# Reading a DsrE family interface, one edit at a time

The target is a DsrE family protein from Campylobacterales, which may be one domain of a longer protein: MKKENLLIVISTDNVDSIMKFPLLYGGVSIPRGYWKRVHIMFWGASIEVAKNNIKVQEKVQLMQKDGVEFSSCIVCAQEYNTVEVFENIGISCNHTGELLNEALQNDTVWATLTV

The starting binder is a minibinder of 63 residues: GMSYKELLKLVAKNPEMAKAFKMAKEIVEKRVKKEGGSDEELEKALEEAIVDVVEDHIDQALL

Co-folded model of the target and the binder:
């Protein structure tokens, strides 16, 4: 049985790496039918980039129109003072460890990438 | 490079790019207006957005 869900965890602060792989591959994944569900998490240092980089924010909003989901660890987002910015652009701030653990432990349904 | 007018013609010929730019235009217009931006600032932001759409389309071909 083929995996249907993709989780991408972004922890790098390198803007080019964020744009040219997770947001590029994640961005084509639903329109091309590669994955039925795509969830992208901003974790660690990537949260500061997503808070401050308008091109990242605009790409996130474009991908959401295709059904890609975005979240961020609420503890990290609070430490970076990003919760309001993220919620305004549709990045859900929550306890993302639960979904991360679900995806890692259920590898018959989820494929997981880290960047 | 191509002018904004030339990029509009290019994008209009490709349904995927046309859809992407329509969505990008909506996002940019809302942001610039929320920030209180001038017509000139909106024009510059749209010029950047259409380039981004075209470049992203080209990058997608590498996948």

Every structure and every verdict below is computed, a forecast of interface quality that no experiment has tested.

## R31K/D59E

Does R31K/D59E help or hurt?

Result: Hurts; predicted binding is worse, and the working design stays as it is. In the working design, R31 on the binder's helix 2 rests against target I54 and forms a salt bridge with target E58. D59 on helix 3 pairs with target K20 and touches target L24. Both edits keep their charge, yet the model no longer places the binder reliably, so the new contacts can't be read. Perhaps side-chain size matters here as well as charge, though the round can't say at which position.

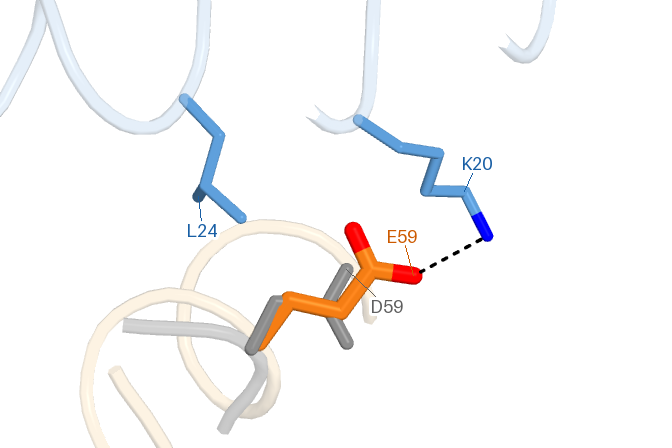
Close-up of D59E, with the old side chain in gray, the new one in orange and target residues K20 and L24 in blue. In every panel, a dashed line is a polar contact in that particular model; the text counts only contacts that most of the models share.

## E48K/D59K

Is E48K/D59K a neutral change as far as binding goes?

Result: No, it's detrimental; the predicted loss is large and neither edit is kept. E48, on helix 3, has no steady contact with the target, while D59 holds its salt bridge with target K20. The variant has no trustworthy pose. A likely reason is that lysine at 59 sets positive charge against the positive charge of target K20.

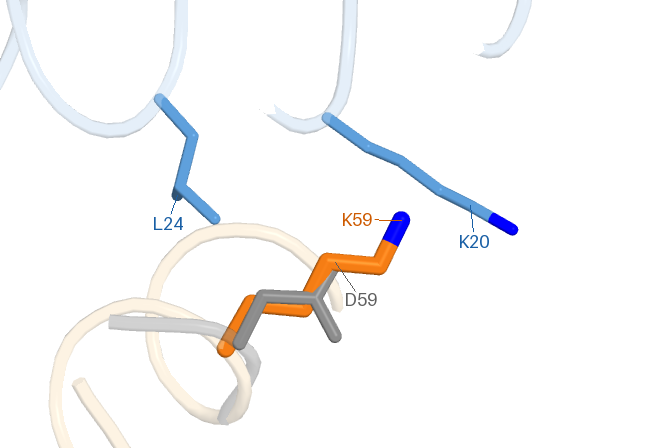
Close-up of D59K beside target residues K20 and L24.

## M23L/L63E

Say what M23L/L63E does to the interaction with the target.

Result: It loosens the interaction, by prediction, and the working design is unchanged. M23 on helix 2 lies against target L62 and K65. L63, in the loop at the binder's end, nestles among target L24, Y25 and V28. With the edits, the predicted placement becomes unreliable. Glutamate brings charge to a greasy patch, which probably costs more than swapping one oily side chain for another at 23, but the two edits are not separated.

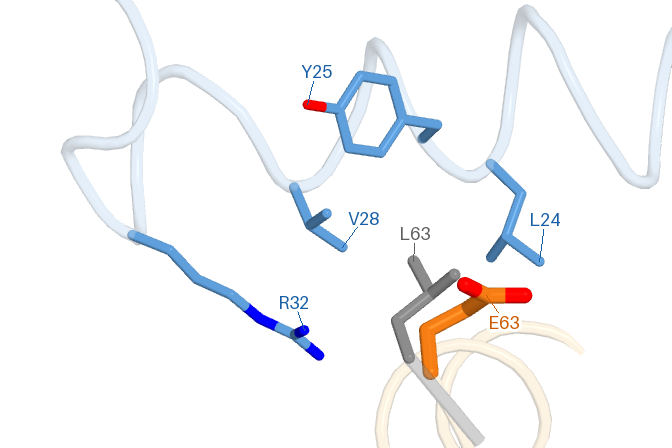
Close-up of L63E with target residues L24, Y25, V28 and R32.

## D56E/L63S

I'd be much obliged if you could tell me whether D56E/L63S improves the affinity of this binder for the target.

Result: No, predicted affinity drops, and by a lot; both edits are dropped. D56 on helix 3 forms a salt bridge with target K59, and L63 covers target L24, Y25 and V28. The model finds no dependable arrangement for the variant. Glutamate keeps the negative charge, so the small, polar serine may be the heavier burden, since it offers little to that oily patch.

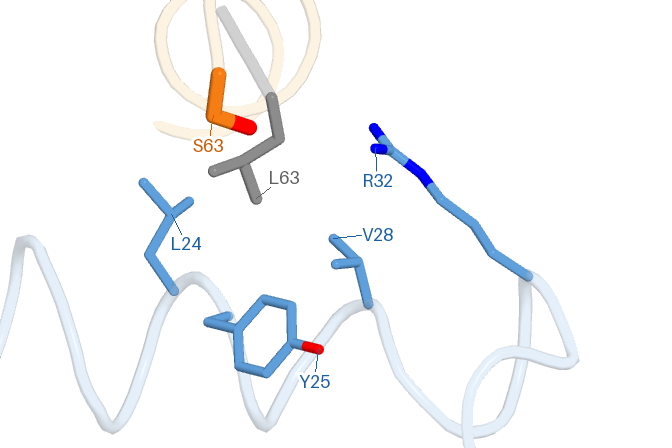
Close-up of L63S with target residues L24, Y25, V28 and R32.

## R31V/D56F

Does R31V/D56F help or hurt?

Result: Hurts; the predicted decline is large, and the working design stands. R31 pairs with target E58 and D56 with target K59. Valine and phenylalanine carry no charge, so neither salt bridge can form. That double loss is a plausible reason the model can't settle on a pose.

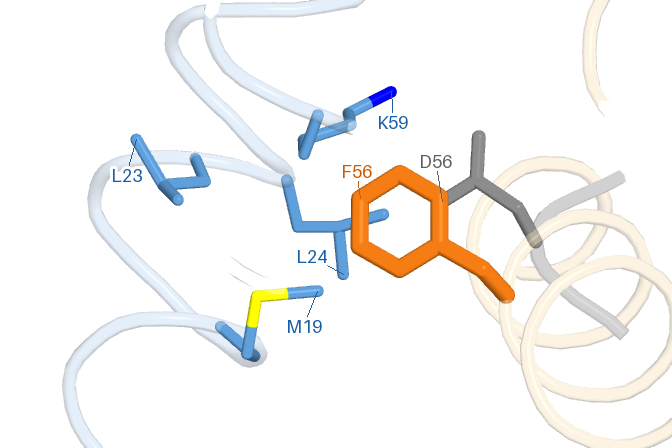
Close-up of D56F with target residues M19, L23, L24 and K59.

## I27V/D56N

Is I27V/D56N a neutral change as far as binding goes?

Result: No, it's detrimental; the prediction is worse, and neither edit is carried forward. I27 sits in the middle of helix 2 against target Q61, L62 and K65, and D56 pairs with target K59. The new contacts are too uncertain to read. Valine is slightly smaller than isoleucine, and asparagine lacks the charge that target K59 meets in the working design; either could contribute.

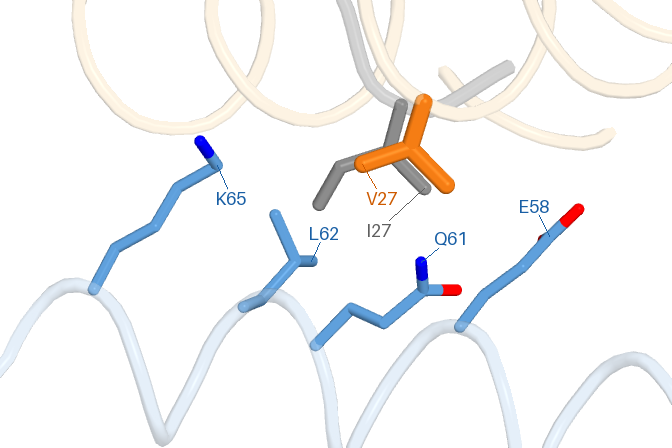
Close-up of I27V with target residues E58, Q61, L62 and K65.

## A20I/E48D

Say what A20I/E48D does to the interaction with the target.

Result: It tightens the interaction, by prediction, and both edits join the working design. A20, on helix 2, only grazes target L62; I20 rests firmly against it. M23 gives up its own contact with L62 but keeps the one with target K65. Position 48 has no steady contact before or after. The larger oily side chain at 20 is the likelier source of the gain, though the edits are not tested apart.

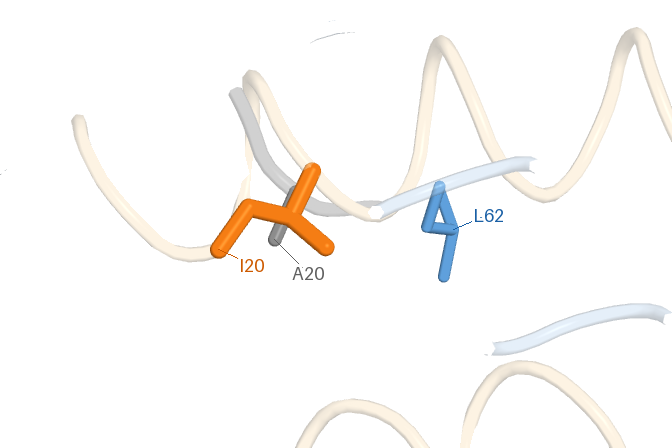
Close-up of A20I beside target residue L62.

## I27F/Q60L

I'd be much obliged if you could tell me whether I27F/Q60L improves the affinity of this binder for the target.

Result: No, predicted affinity drops sharply, and the working design keeps I27 and Q60. I27 contacts target Q61, L62 and K65. Q60, on helix 3, touches target V28, and its backbone hydrogen-bonds to target R32. The variant's pose is unreliable. Phenylalanine is bulkier than isoleucine and may not fit the same space, but the contacts don't show which edit does the damage.

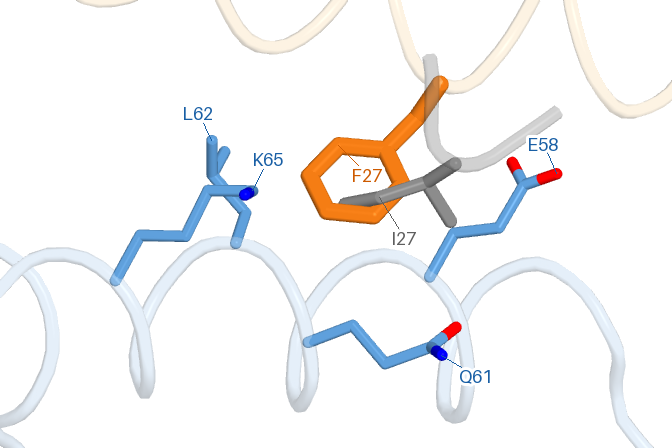
Close-up of I27F with target residues E58, Q61, L62 and K65.

## R31M/L63N

Does R31M/L63N help or hurt?

Result: Hurts; the model predicts a large loss, and nothing changes in the working design. R31 bonds with target E58 and leans on I54, while L63 covers target L24, Y25 and V28. The edits seem to exchange the wrong properties: methionine has no charge for E58, and asparagine puts a polar group on an oily patch. No new contact can be read with confidence.

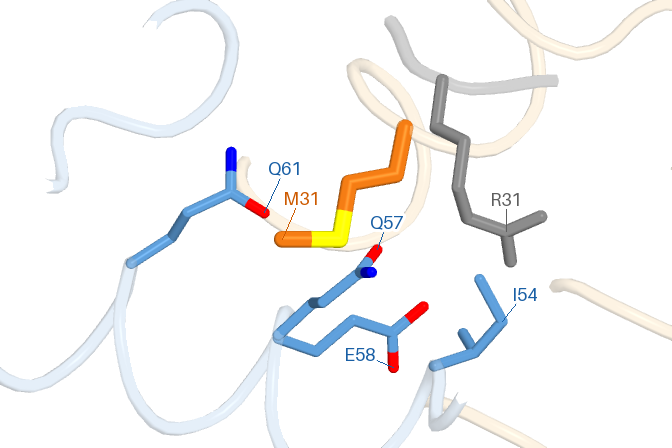
Close-up of R31M, the variant laid onto the earlier design's pose, with target residues I54, Q57, E58 and Q61.

## R31H/Q60M

Is R31H/Q60M a neutral change as far as binding goes?

Result: No, it's detrimental; the predicted fall is large and both edits are left out. The starting contacts are R31 with target I54 and E58, and Q60 with target V28 and R32. Histidine is shorter than arginine and mostly uncharged near neutral pH, so it probably makes a poorer partner for E58. What methionine does at 60 stays unclear, because the pose is not dependable.

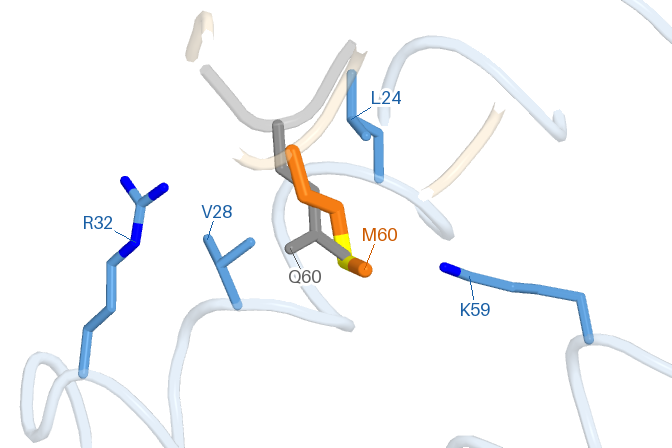
Close-up of Q60M with target residues L24, V28, R32 and K59.

## R31L/D48N

Say what R31L/D48N does to the interaction with the target.

Result: It loosens the interaction, with a large predicted loss, and the working design is kept. D48 has no steady target contact, whereas R31 holds the salt bridge with target E58. Leucine could still touch target I54, but it can't pair with E58, which probably explains much of the decline. The variant yields no pose firm enough to check this.

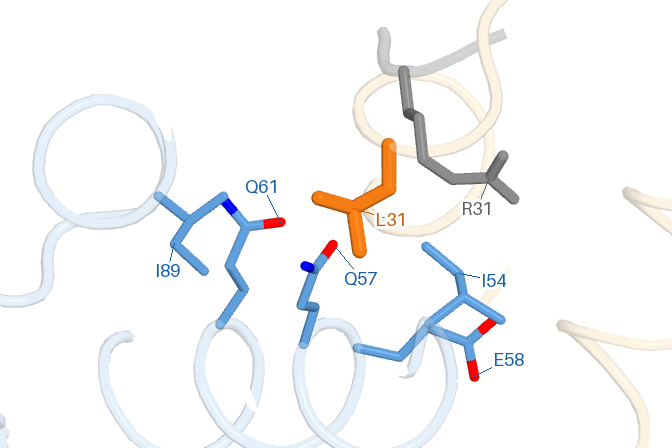
Close-up of R31L with target residues I54, Q57, E58, Q61 and I89.

## K34R/A61E

I'd be much obliged if you could tell me whether K34R/A61E improves the affinity of this binder for the target.

Result: Yes, predicted affinity improves, and both edits enter the working design. The direct contacts explain little. K34, at the far end of helix 2, brushes target N88, and R34 does much the same. Position 61, on helix 3, has no steady target contact either way. The visible gain is next door, where the unchanged Q60 now also touches target L24. Which edit brings this about is unknown.

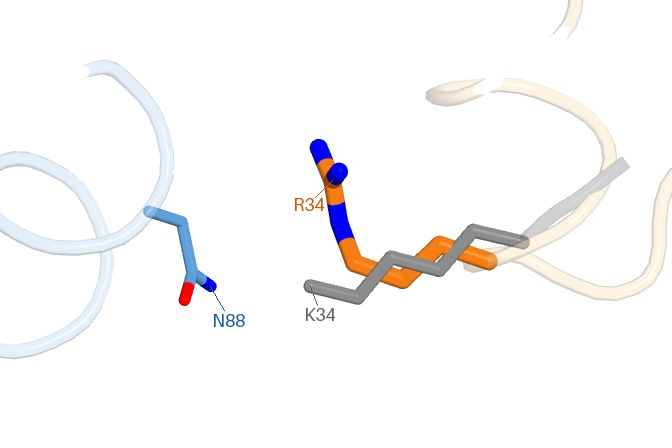
Close-up of K34R beside target residue N88.

## I20V/R31Y

Does I20V/R31Y help or hurt?

Result: Hurts; the predicted loss is large, and I20 and R31 remain. I20 rests against target L62, and R31 pairs with target E58. Valine is a modest trim at 20, but tyrosine replaces a positive charge with a neutral ring, so the lost salt bridge is the likelier problem. The predicted pose is too shaky to confirm it.

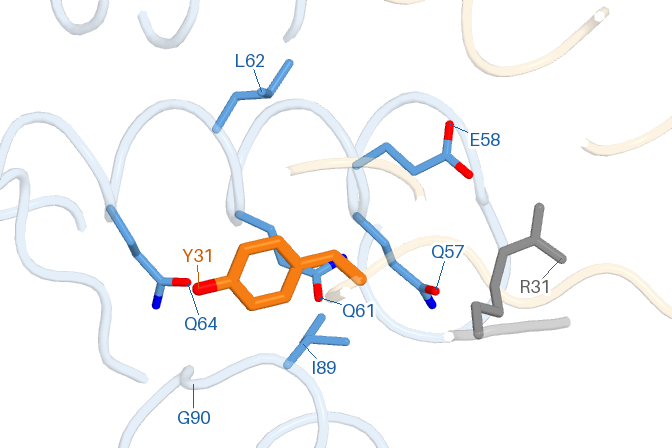
Close-up of R31Y, the variant laid onto the earlier design's pose, with target residues Q57, E58, Q61, L62, Q64, I89 and G90.

## R31Q/A49G

Is R31Q/A49G a neutral change as far as binding goes?

Result: No, it's detrimental; prediction puts it far behind, and the working design holds. R31 makes its usual contacts with target I54 and E58, and A49 on helix 3 lightly touches E58. Glutamine is polar but uncharged, so it cannot replace the salt bridge. Glycine may also loosen the helix, and with no reliable pose the two effects can't be told apart.

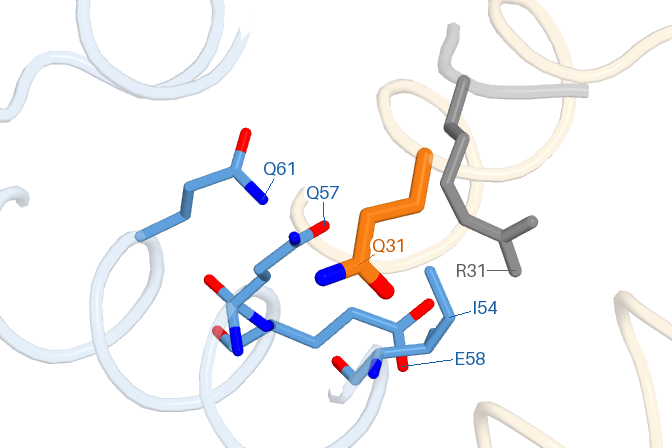
Close-up of R31Q, the variant laid onto the earlier design's pose, with target residues I54, Q57, E58 and Q61.

## A24P/R31L

Say what A24P/R31L does to the interaction with the target.

Result: It loosens the interaction, and the predicted loss is large; neither edit is adopted. A24 lies within helix 2 against target L62, and R31 sits further along the same helix. Proline tends to disrupt a helix, and leucine cannot pair with target E58, so either edit could upset this surface. The model offers no clear pose to decide between them.

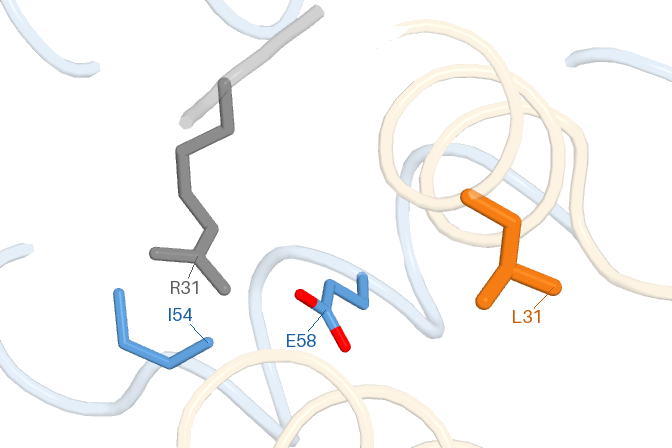
Close-up of R31L, the variant laid onto the earlier design's pose, with target residues I54 and E58.

## V28G/E55R

I'd be much obliged if you could tell me whether V28G/E55R improves the affinity of this binder for the target.

Result: No, predicted affinity drops heavily, and the working design is untouched. V28 on helix 2 makes slight contact with target E58, and E55 on helix 3 has no steady partner. Few contacts are at stake, so they don't explain the size of the fall. One possibility is that arginine at 55 adds positive charge close to target K55.

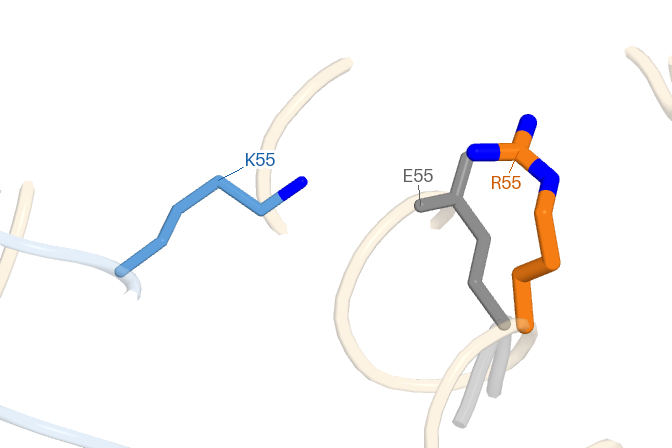
Close-up of E55R beside target residue K55.

## M23D/D52S

Does M23D/D52S help or hurt?

Result: Helps; predicted binding is better, and both edits are carried forward. M23 touches target K65, and D23 keeps that contact. D52 on helix 3 has a salt bridge with target K55 but also lies near target E58, which has the same charge. S52 gives up the salt bridge and only skims K55. The gain may come from easing the repulsion at E58 and placing a negative charge by K65, but the round does not weigh one against the other.

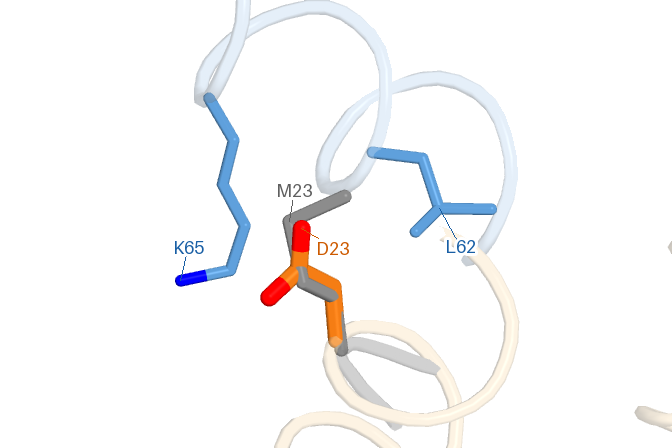
Close-up of M23D with target residues L62 and K65.

## K9E/A24L

Is K9E/A24L a neutral change as far as binding goes?

Result: Yes, neutral by prediction; the working design stays as it is, without these edits. K9, on helix 1, has no steady target contact, and neither does E9. A24 touches target L62, and L24 touches both L62 and target E58. The added contact brings no predicted benefit, perhaps because an oily side chain gains little from a charged neighbor.

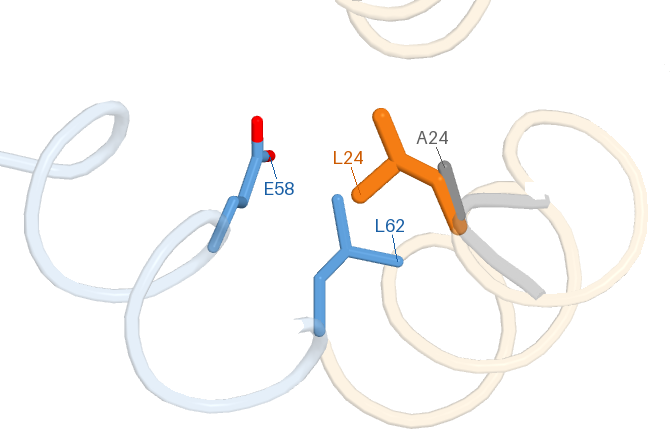
Close-up of A24L with target residues E58 and L62.

## The design that stands at the end

The best design carries A20I, M23D, K34R, E48D, D52S and A61E, and its predicted binding is far better than the starting binder's: GMSYKELLKLVAKNPEMAKIFKDAKEIVEKRVKREGGSDEELEKALEDAIVSVVEDHIDQELL

Its pose is predicted with confidence. E55 now forms a salt bridge with target K55, the lysine that D52 paired with at the start.

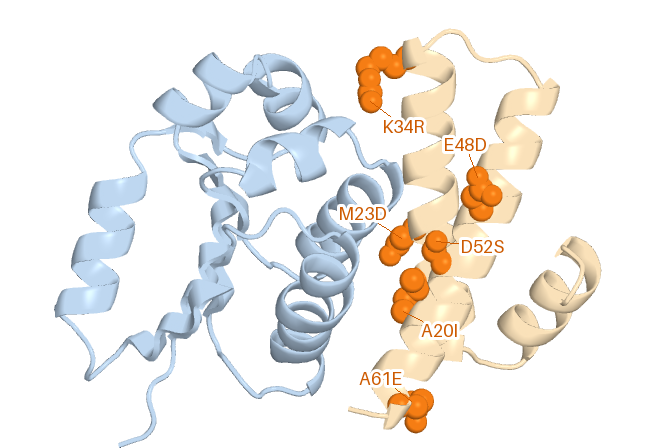
The whole final complex, with the target in pale blue, the binder in pale orange and the side chains that differ from the start as orange spheres.

## What does this target want from a binder?

The predictions favor two binder helices that match oily side chains to the target's oily patches and opposite charges to its charged residues.

On helix 2, they favor isoleucine at 20 and 27, facing target L62. Position 24 accepts alanine or leucine about equally. R31 is the most tested position: lysine, valine, methionine, histidine, leucine, tyrosine and glutamine all appear in losing pairs. Arginine beside target E58 and I54 is therefore the safest choice, although no replacement is tested alone.

On helix 3, aspartate is favored at 56 and 59, facing target K59 and K20. Even glutamate appears only in losing pairs there. Q60 is best left alone, and L63 should stay oily against target L24, Y25 and V28, since glutamate, serine and asparagine all come with losses.

Negative charge seems welcome near the target's lysines, as with D23 by K65 and E55 by K55, but less so close to target E58, where S52 belongs to a winning pair. The predictions advise against positive charge near target K20, and they give reason for caution with proline or glycine inside the binding helices. Because nearly every lesson comes from paired edits, each is a lean rather than a rule.